# Fitting a nanobody to ribosomal silencing factor RsfS

An exposed hydrophobic surface poses a chemical problem: a binder must cover its aromatic and aliphatic side chains without stranding the polar groups among them. Here that surface spans strands, helices and loops of ribosomal silencing factor RsfS from a Nitrospinota bacterium, and the binder is a nanobody. All structures and binding changes come from computation, with no laboratory measurement behind them.

Target sequence: MKKDFTPDQKKQIYACYHALMDKKAEEVLVLDLRGISSVADFFVICHGGSQRQVQAISDNVEQAFRSGGVKDYRVEGRETGTWVLMDFHDIVVHVFYHTARAFYALENLWSDARTLEGREIQAWG

Starting nanobody: QVQLQESGGGLVQPGGSLRLSCTASESVDLVLGSGWYRQISGKERELVARISGDGSSTDYSDSVKGRFTITRDNTKNTVYLQMNSLKRGDTAVYYCNALFYYNRRLQNIWGQGTQVTVSS

The predicted pose of the binder on its target:
Amino acid sequence: MKKDFTPDQKKQIYACYHALMDKKAEEVLVLDLRGISSVADFFVICHGGSQRQVQAISDNVEQAFRSGGVKDYRVEGRETGTWVLMDFHDIVVHVFYHTARAFYALENLWSDARTLEGREIQAWG
Amino acid sequence: QVQLQESGGGLVQPGGSLRLSCTASESVDLVLGSGWYRQISGKERELVARISGDGSSTDYSDSVKGRFTITRDNTKNTVYLQMNSLKRGDTAVYYCNALFYYNRRLQNIWGQGTQVTVSS
């Protein structure tokens, strides 16, 4: 059995995923980095089809984490909408414009990390 | 704090070559991407070349494609720009940029710049 999720992890990941789907984020990827990287516990990677959509996705995700009580987080790149990085401590969310996602290919840095399925995440809600 | 130091600039004749180096002052946790930009006098800073954190993607401006090559050496915390077949139009201040995590904090850092002058 791979690592279990705590109730708090389930709540945060679900809220994040719901916020992404609400704004129609594309190709949502949730990577479990626990035991693999010290940078974060989870990476969430997705993209939008326009810079305005990237900003809208990012705003909605940020509100979801704020409503969940997360404080002192950092946001980079919001004004350009090309790559918005939101560091919520244990979870880092990357919302790309689709061409930037293809270039940086962050998921390749963690090619052997477990990915969480959307159906699994939705069942936590 | 991590700093980026460029070196390798200088004066060179048209058709010549230079190799720019950009070295981080400390080892970082994770490199997300690096790039070289240049500012020609009186113009906006423009992309020259960039490389993804794992080195799998490179991107070049049309004006340097086929003449310049970006590479990285993670053992030396260094990104290189090999500049061949230099033209007078390549004269500029060249800046290194890197996006990385250090002590779990995202940093977007620029070097101070190095002058490249192509003149006979």

Numbering is sequential along each chain, with no antibody scheme. Every change is in the binder. Each mutant is compared with the working design, the best so far, which is initially the starting nanobody.

## CDR2 and CDR3 along the rim

What do S57D and R105M do together? S57 in CDR2 touches target F103 and hydrogen-bonds to its backbone, while R105 in CDR3 lies near the like-charged target R74.

Result: The predicted effect is negative, and no reliable pose emerges. Methionine removes a possible repulsion, but aspartate may lack the hydrogen-bond donor needed beside F103.

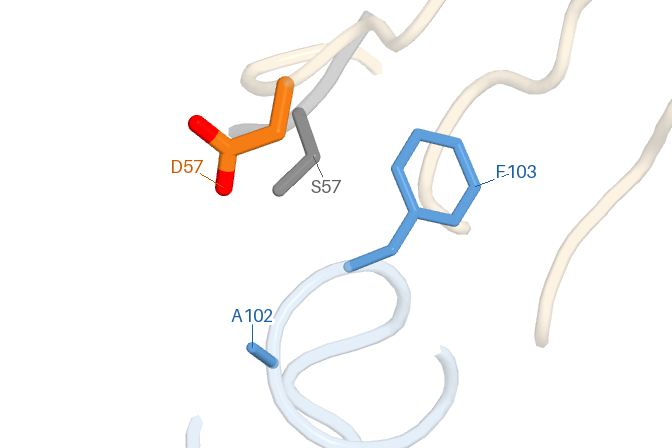
S57D beside target A102 and F103, with the old side chain gray, the new one orange and target residues blue. Here and below, any dashes link polar atoms that lie close in one sampled model; a bond that most other predictions lack is treated as absent in the text.

How does R50S with R104T fare? R50 in CDR2 rests on target F103, and R104 in CDR3 hydrogen-bonds to the backbone of target S38 and V39.

Result: A large loss of affinity is predicted, with the binder's placement uncertain. Both replacements are much shorter than arginine and may not reach their partners.

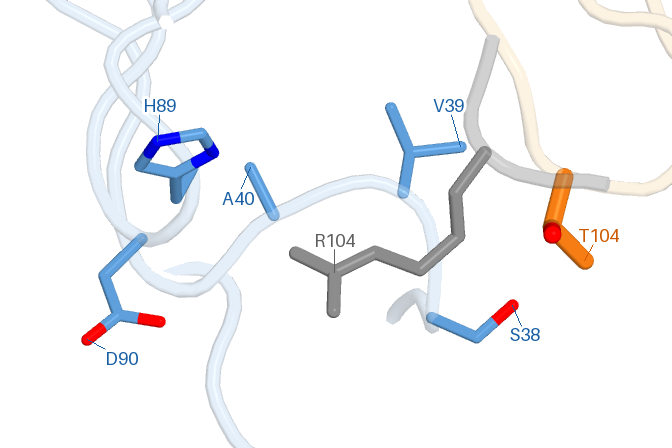
R104T near target S38, V39 and H89.

## CDR1 and CDR2 at the aromatic surface

What follows from L32I and R50F? L32 in CDR1 lies against target W83, and R50 against target F103.

Result: This is a much poorer predicted binder, with no dependable pose. Both new residues are hydrophobic, so hydrophobicity alone appears insufficient.

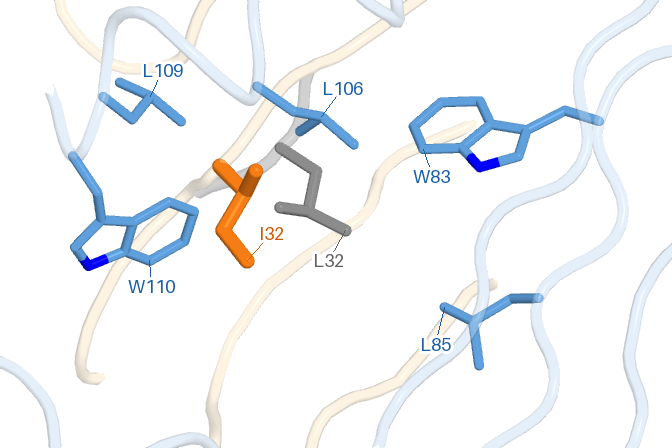
L32I near target W83, L85 and L106.

What about L30F with S52V? L30 in CDR1 contacts target V39 and W110, and S52 in CDR2 sits against target F103 and Y104.

Result: The pair is expected to reduce affinity sharply, and the complex is poorly defined. Either larger side chain could crowd its neighbors.

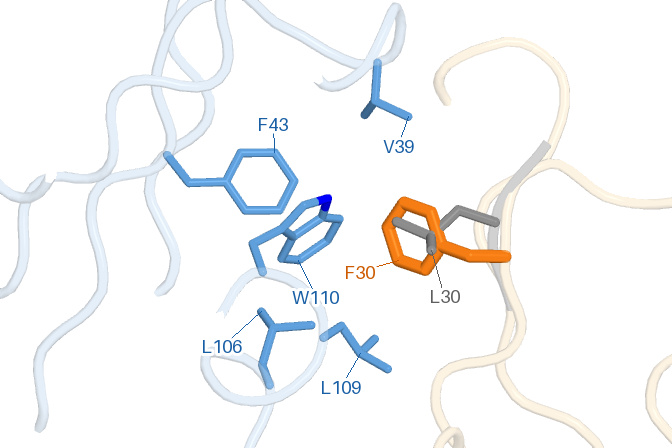
L30F near target V39, F43 and W110.

How do L30M and S57K compare? L30 covers target V39 and W110, and S57 bonds to the backbone of target F103.

Result: They are predicted to be strongly deleterious. Without a trustworthy pose, the cost cannot be assigned to the flexible methionine or the long, charged lysine.

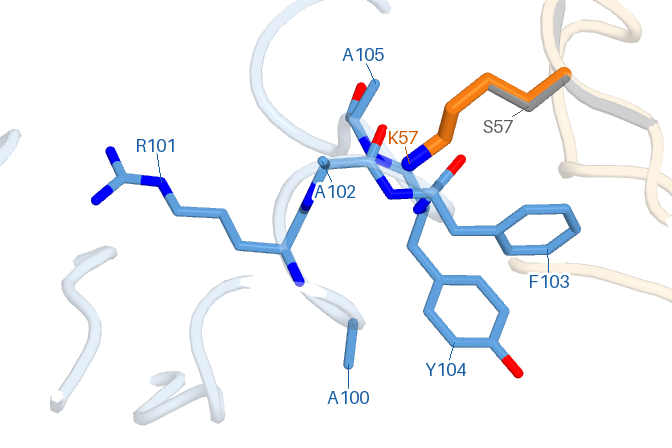
S57K, laid onto the earlier pose, near target A102, F103 and Y104.

What happens when R50F is paired with T58M? In CDR2, R50 leans on target F103, which T58 only grazes.

Result: The predicted loss is large, and no clear binding mode forms. Both mutants carrying R50F fare badly, which casts suspicion on it without isolating it.

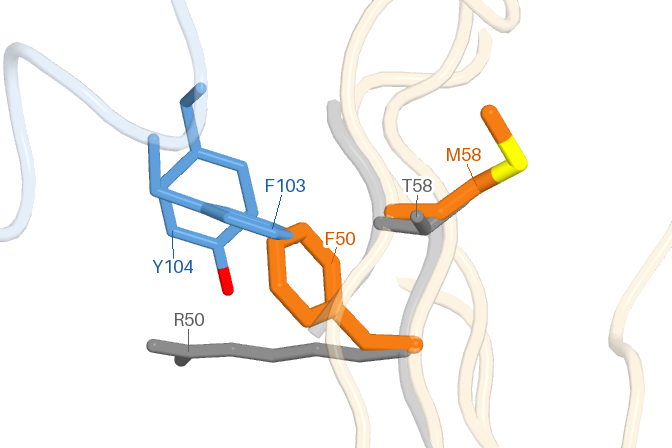
R50F and T58M, laid onto the earlier pose, beside target F103 and Y104.

What does L32W do alone? The existing leucine contacts target W83.

Result: It is expected to reduce affinity and leaves the pose uncertain. The double ring of tryptophan may be too bulky here.

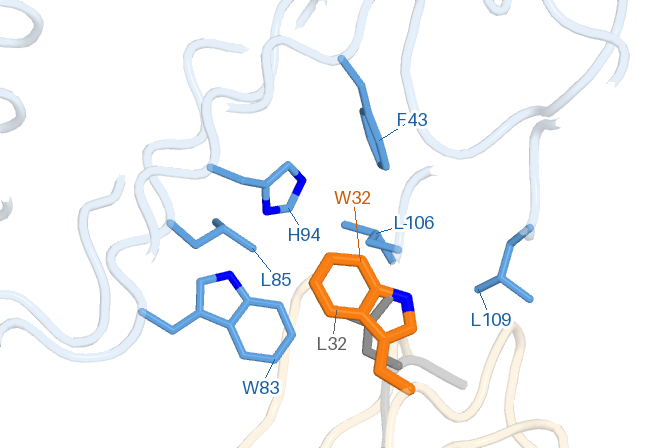
L32W near target W83, L85 and H94.

What is the effect of G33D with R50Q? G33 in CDR1 just brushes target Y104, and R50 contacts target F103.

Result: The pair is predicted to be neutral and is not kept. D33 and Q50 both hydrogen-bond to target Y104, Q50 still touches F103, and binder Y101 bonds to target D87. The new bonds may only repay the cost of removing water from polar groups.

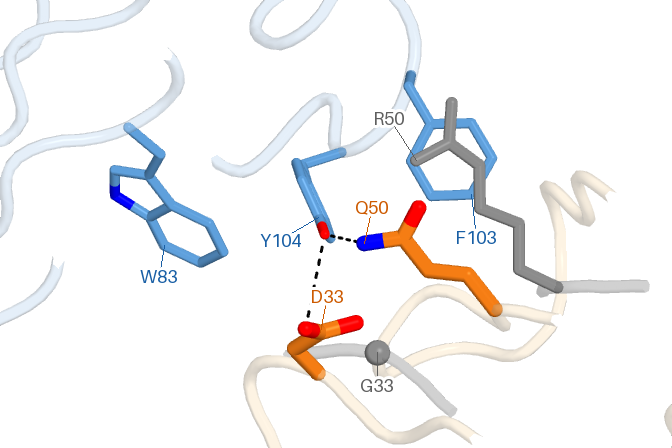
R50Q and G33D beside target W83, F103 and Y104.

## CDR2 and CDR3 across helix and sheet

What comes of R50H with L99E? R50 meets target F103, while L99 in CDR3 lies on target W83.

Result: The predicted effect is strongly negative, with no convincing pose. The contacts offer no explanation, and either change could be responsible.

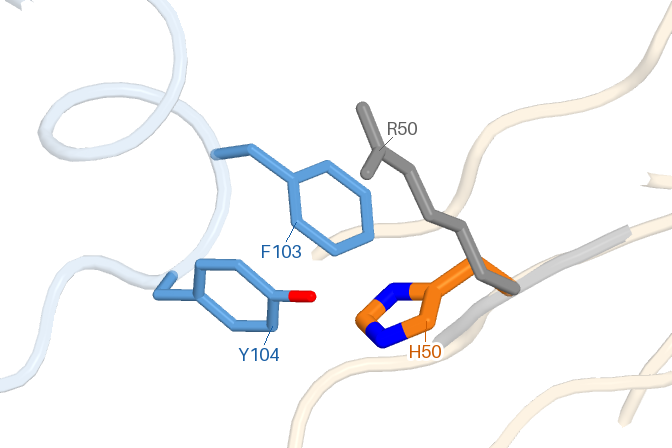
R50H, laid onto the earlier pose, beside target F103 and Y104.

How does S57N with L106Y fare? S57 bonds to the backbone of target F103, and binder L106 in CDR3 touches target E76 and L85.

Result: The pair is expected to enhance affinity and becomes the working design. N57 preserves the backbone bond, and Y106 spreads over target F43, L85, D87 and V92. Binder R105 now touches target R74, while R104 loses its bond to target S38. Broader coverage of the sheet may help, though neither change is tested alone.

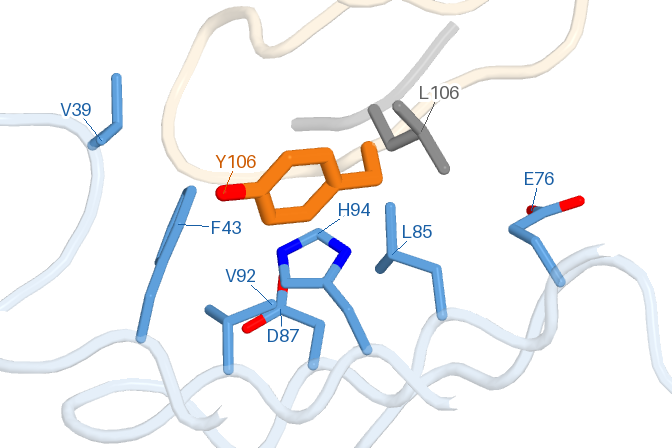
L106Y among target F43, E76, L85, D87 and V92.

What do S52A and Y106N do? S52 touches target F103 and Y104, and Y106 covers target F43, L85, D87 and V92.

Result: Predicted affinity is essentially unchanged, so the working design stays. A52 keeps serine's contacts, while N106 gives up the ring's packing and bonds through its backbone to target E76. The pose shifts, and new hydrogen bonds from binder D54 to target N108 and from N57 to the target A102 backbone may compensate.

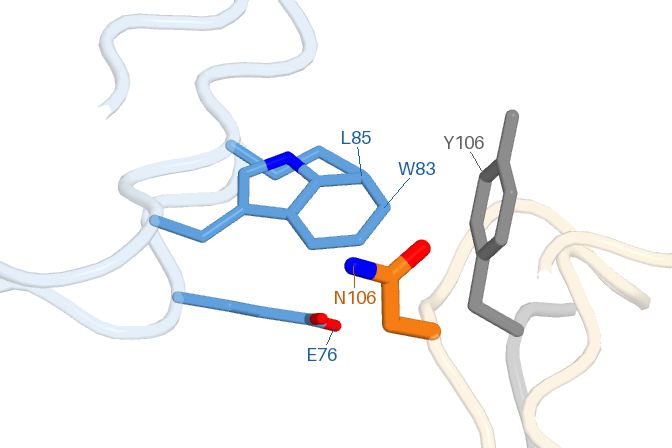
Y106N near target E76, W83 and L85, with the old binder laid onto the new pose.

What does Y101L do alone? This CDR3 tyrosine rests on target V39.

Result: The mutant is a poorer predicted binder. The pose shifts, L101 meets target L85 instead, and binder Y106 leaves target F43, D87 and V92. A new salt bridge from binder R104 to D87 does not make up the difference. The tyrosine may help position CDR3.

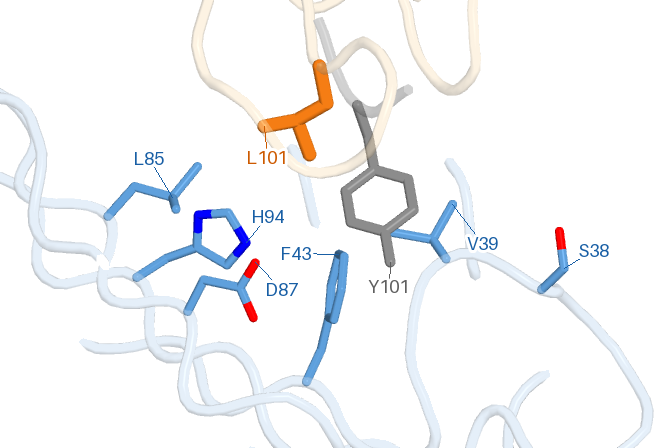
Y101L near target V39, F43, L85 and D87.

How about S52M with L99I? S52 sits against target F103 and Y104, and L99 against target W83 and L85.

Result: A large predicted loss follows. In a shifted pose, M52 touches target L109, I99 keeps only W83, and binder N57 loses its hold on F103. Methionine may push CDR2 off the helix.

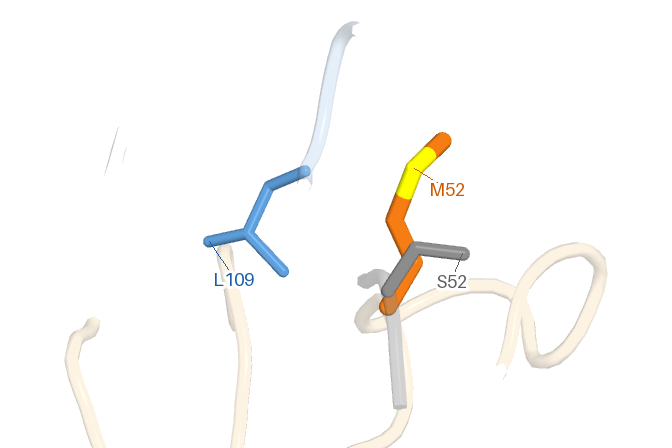
S52M near target L109, with the old binder laid onto the new pose.

What follows from Y101I and Y106W? Y101 contacts target V39, and Y106 contacts target F43, L85, D87 and V92.

Result: These changes are expected to reduce affinity greatly. I101 hardly reaches V39, and W106 lies on target L85 and H94. Losing Y101 probably contributes, given Y101L, but the tryptophan's share is unknown.

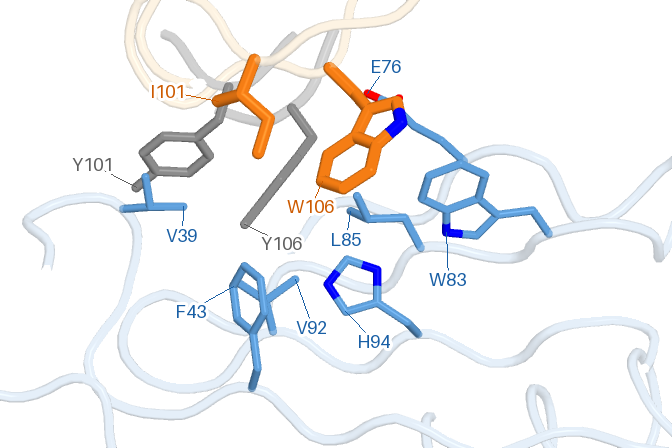
Y106W and Y101I near target V39, L85 and H94.

What does L99E do by itself in the working design? The leucine lies on target W83 and L85.

Result: It is predicted to be strongly beneficial and is carried forward. E99 still contacts W83 and now touches and hydrogen-bonds to target Y104. Binder N57 adds a bond to the target A102 backbone, and Y101 reaches target F43 as Y106 leaves it. Glutamate probably suits this spot because its carbon chain can lie against a ring while its carboxylate accepts the tyrosine hydroxyl's hydrogen. Its earlier predicted loss may reflect the accompanying R50H or the absence of N57 and Y106.

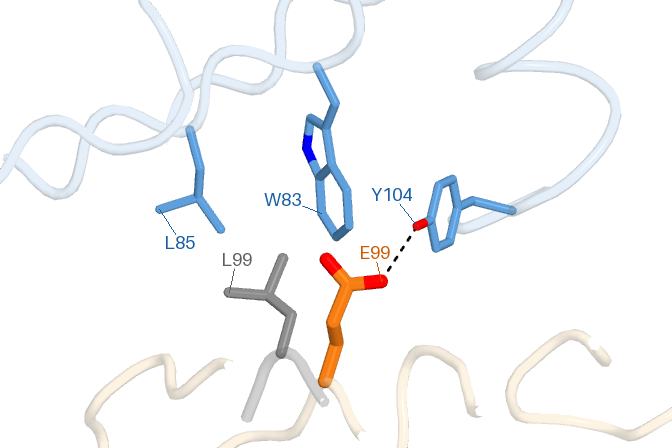
L99E among target W83, L85 and Y104.

## CDR1 and its neighbors over the sheet

What is the effect of L32R with D59F? L32 touches target W83, and D59 in CDR2 touches target F103.

Result: The predicted effect is strongly negative, and the binder adopts a different pose. R32 bonds to the backbone of target E76 and W83, while F59 lands on target T80. These contacts apparently cannot replace the original arrangement.

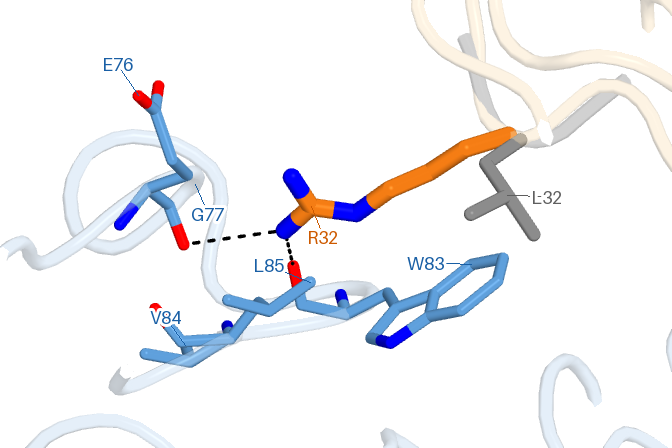
L32R near target E76, W83 and L85, with the old binder laid onto the new pose.

What do V31I and L32F do? In CDR1, V31 has no consistent target contact, and L32 rests on target W83.

Result: The pair brings a predicted gain and becomes the working design. F32 nestles among target W83, L85, H94, Y104 and L106. Binder L30 gains target V39 and F43, and Y101 bonds to target D87. Phenyl may fill a hollow that leucine underfills and tryptophan overfills, although tryptophan was tried in an earlier design. I31 still makes no steady contact, but an indirect contribution remains possible.

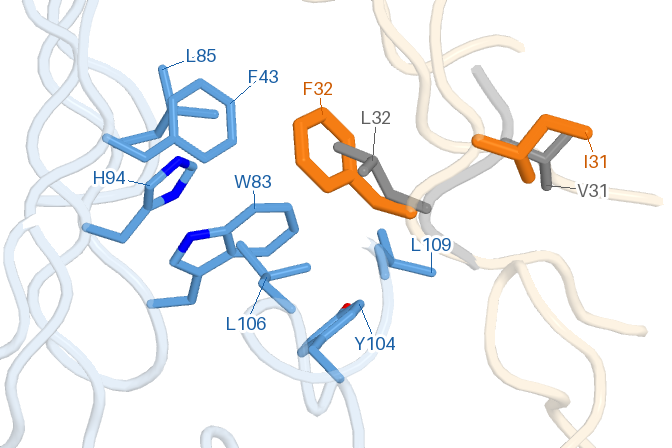
L32F and V31I near target W83, L85, H94, Y104 and L106.

## The assembled interface

The best design overall carries V31I, L32F, S57N, L99E and L106Y. It is a far better predicted binder than the start, and its interface is modelled with confidence.

Final nanobody: QVQLQESGGGLVQPGGSLRLSCTASESVDLIFGSGWYRQISGKERELVARISGDGSNTDYSDSVKGRFTITRDNTKNTVYLQMNSLKRGDTAVYYCNAEFYYNRRYQNIWGQGTQVTVSS

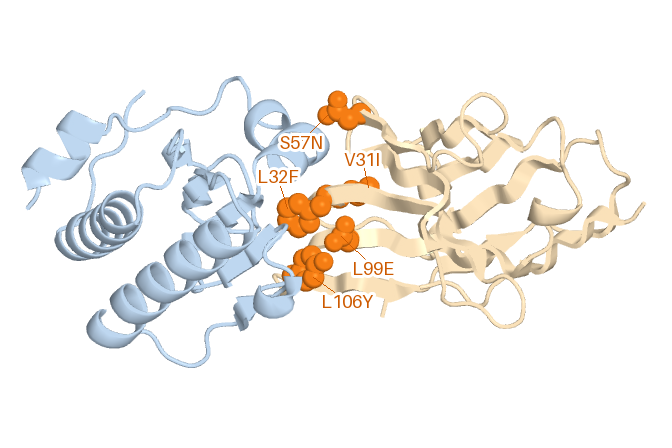
The final complex, with the target pale blue, the binder pale orange and changed side chains as orange spheres.

## What this target wants

At the center, the predictions favor a phenyl ring at binder position 32, among target W83, L85 and H94, and glutamate at 99 to pair with target Y104. L99E is the only predicted gain isolated to a single change.

Along the helix, they favor a small residue at binder position 52 and a neutral hydrogen-bonding residue at 57, facing the backbone of target A102 and F103. Binder R50 and D59 also contact F103, and glutamine at 50 is tolerated alongside G33D.

Over the sheet and adjoining loop, they favor binder L30 against target V39, F43 and W110, Y101 bonded to target D87, and R104 reaching the target S38 backbone. Binder Y106 ends up on target E76, W83 and L85, though asparagine is tolerated there alongside S52A.

The predictions most directly discourage tryptophan at 32 and leucine at 101. On weaker evidence from paired changes, they also disfavor larger residues at 52, charges at 57, phenylalanine at 50 and replacing binder L30.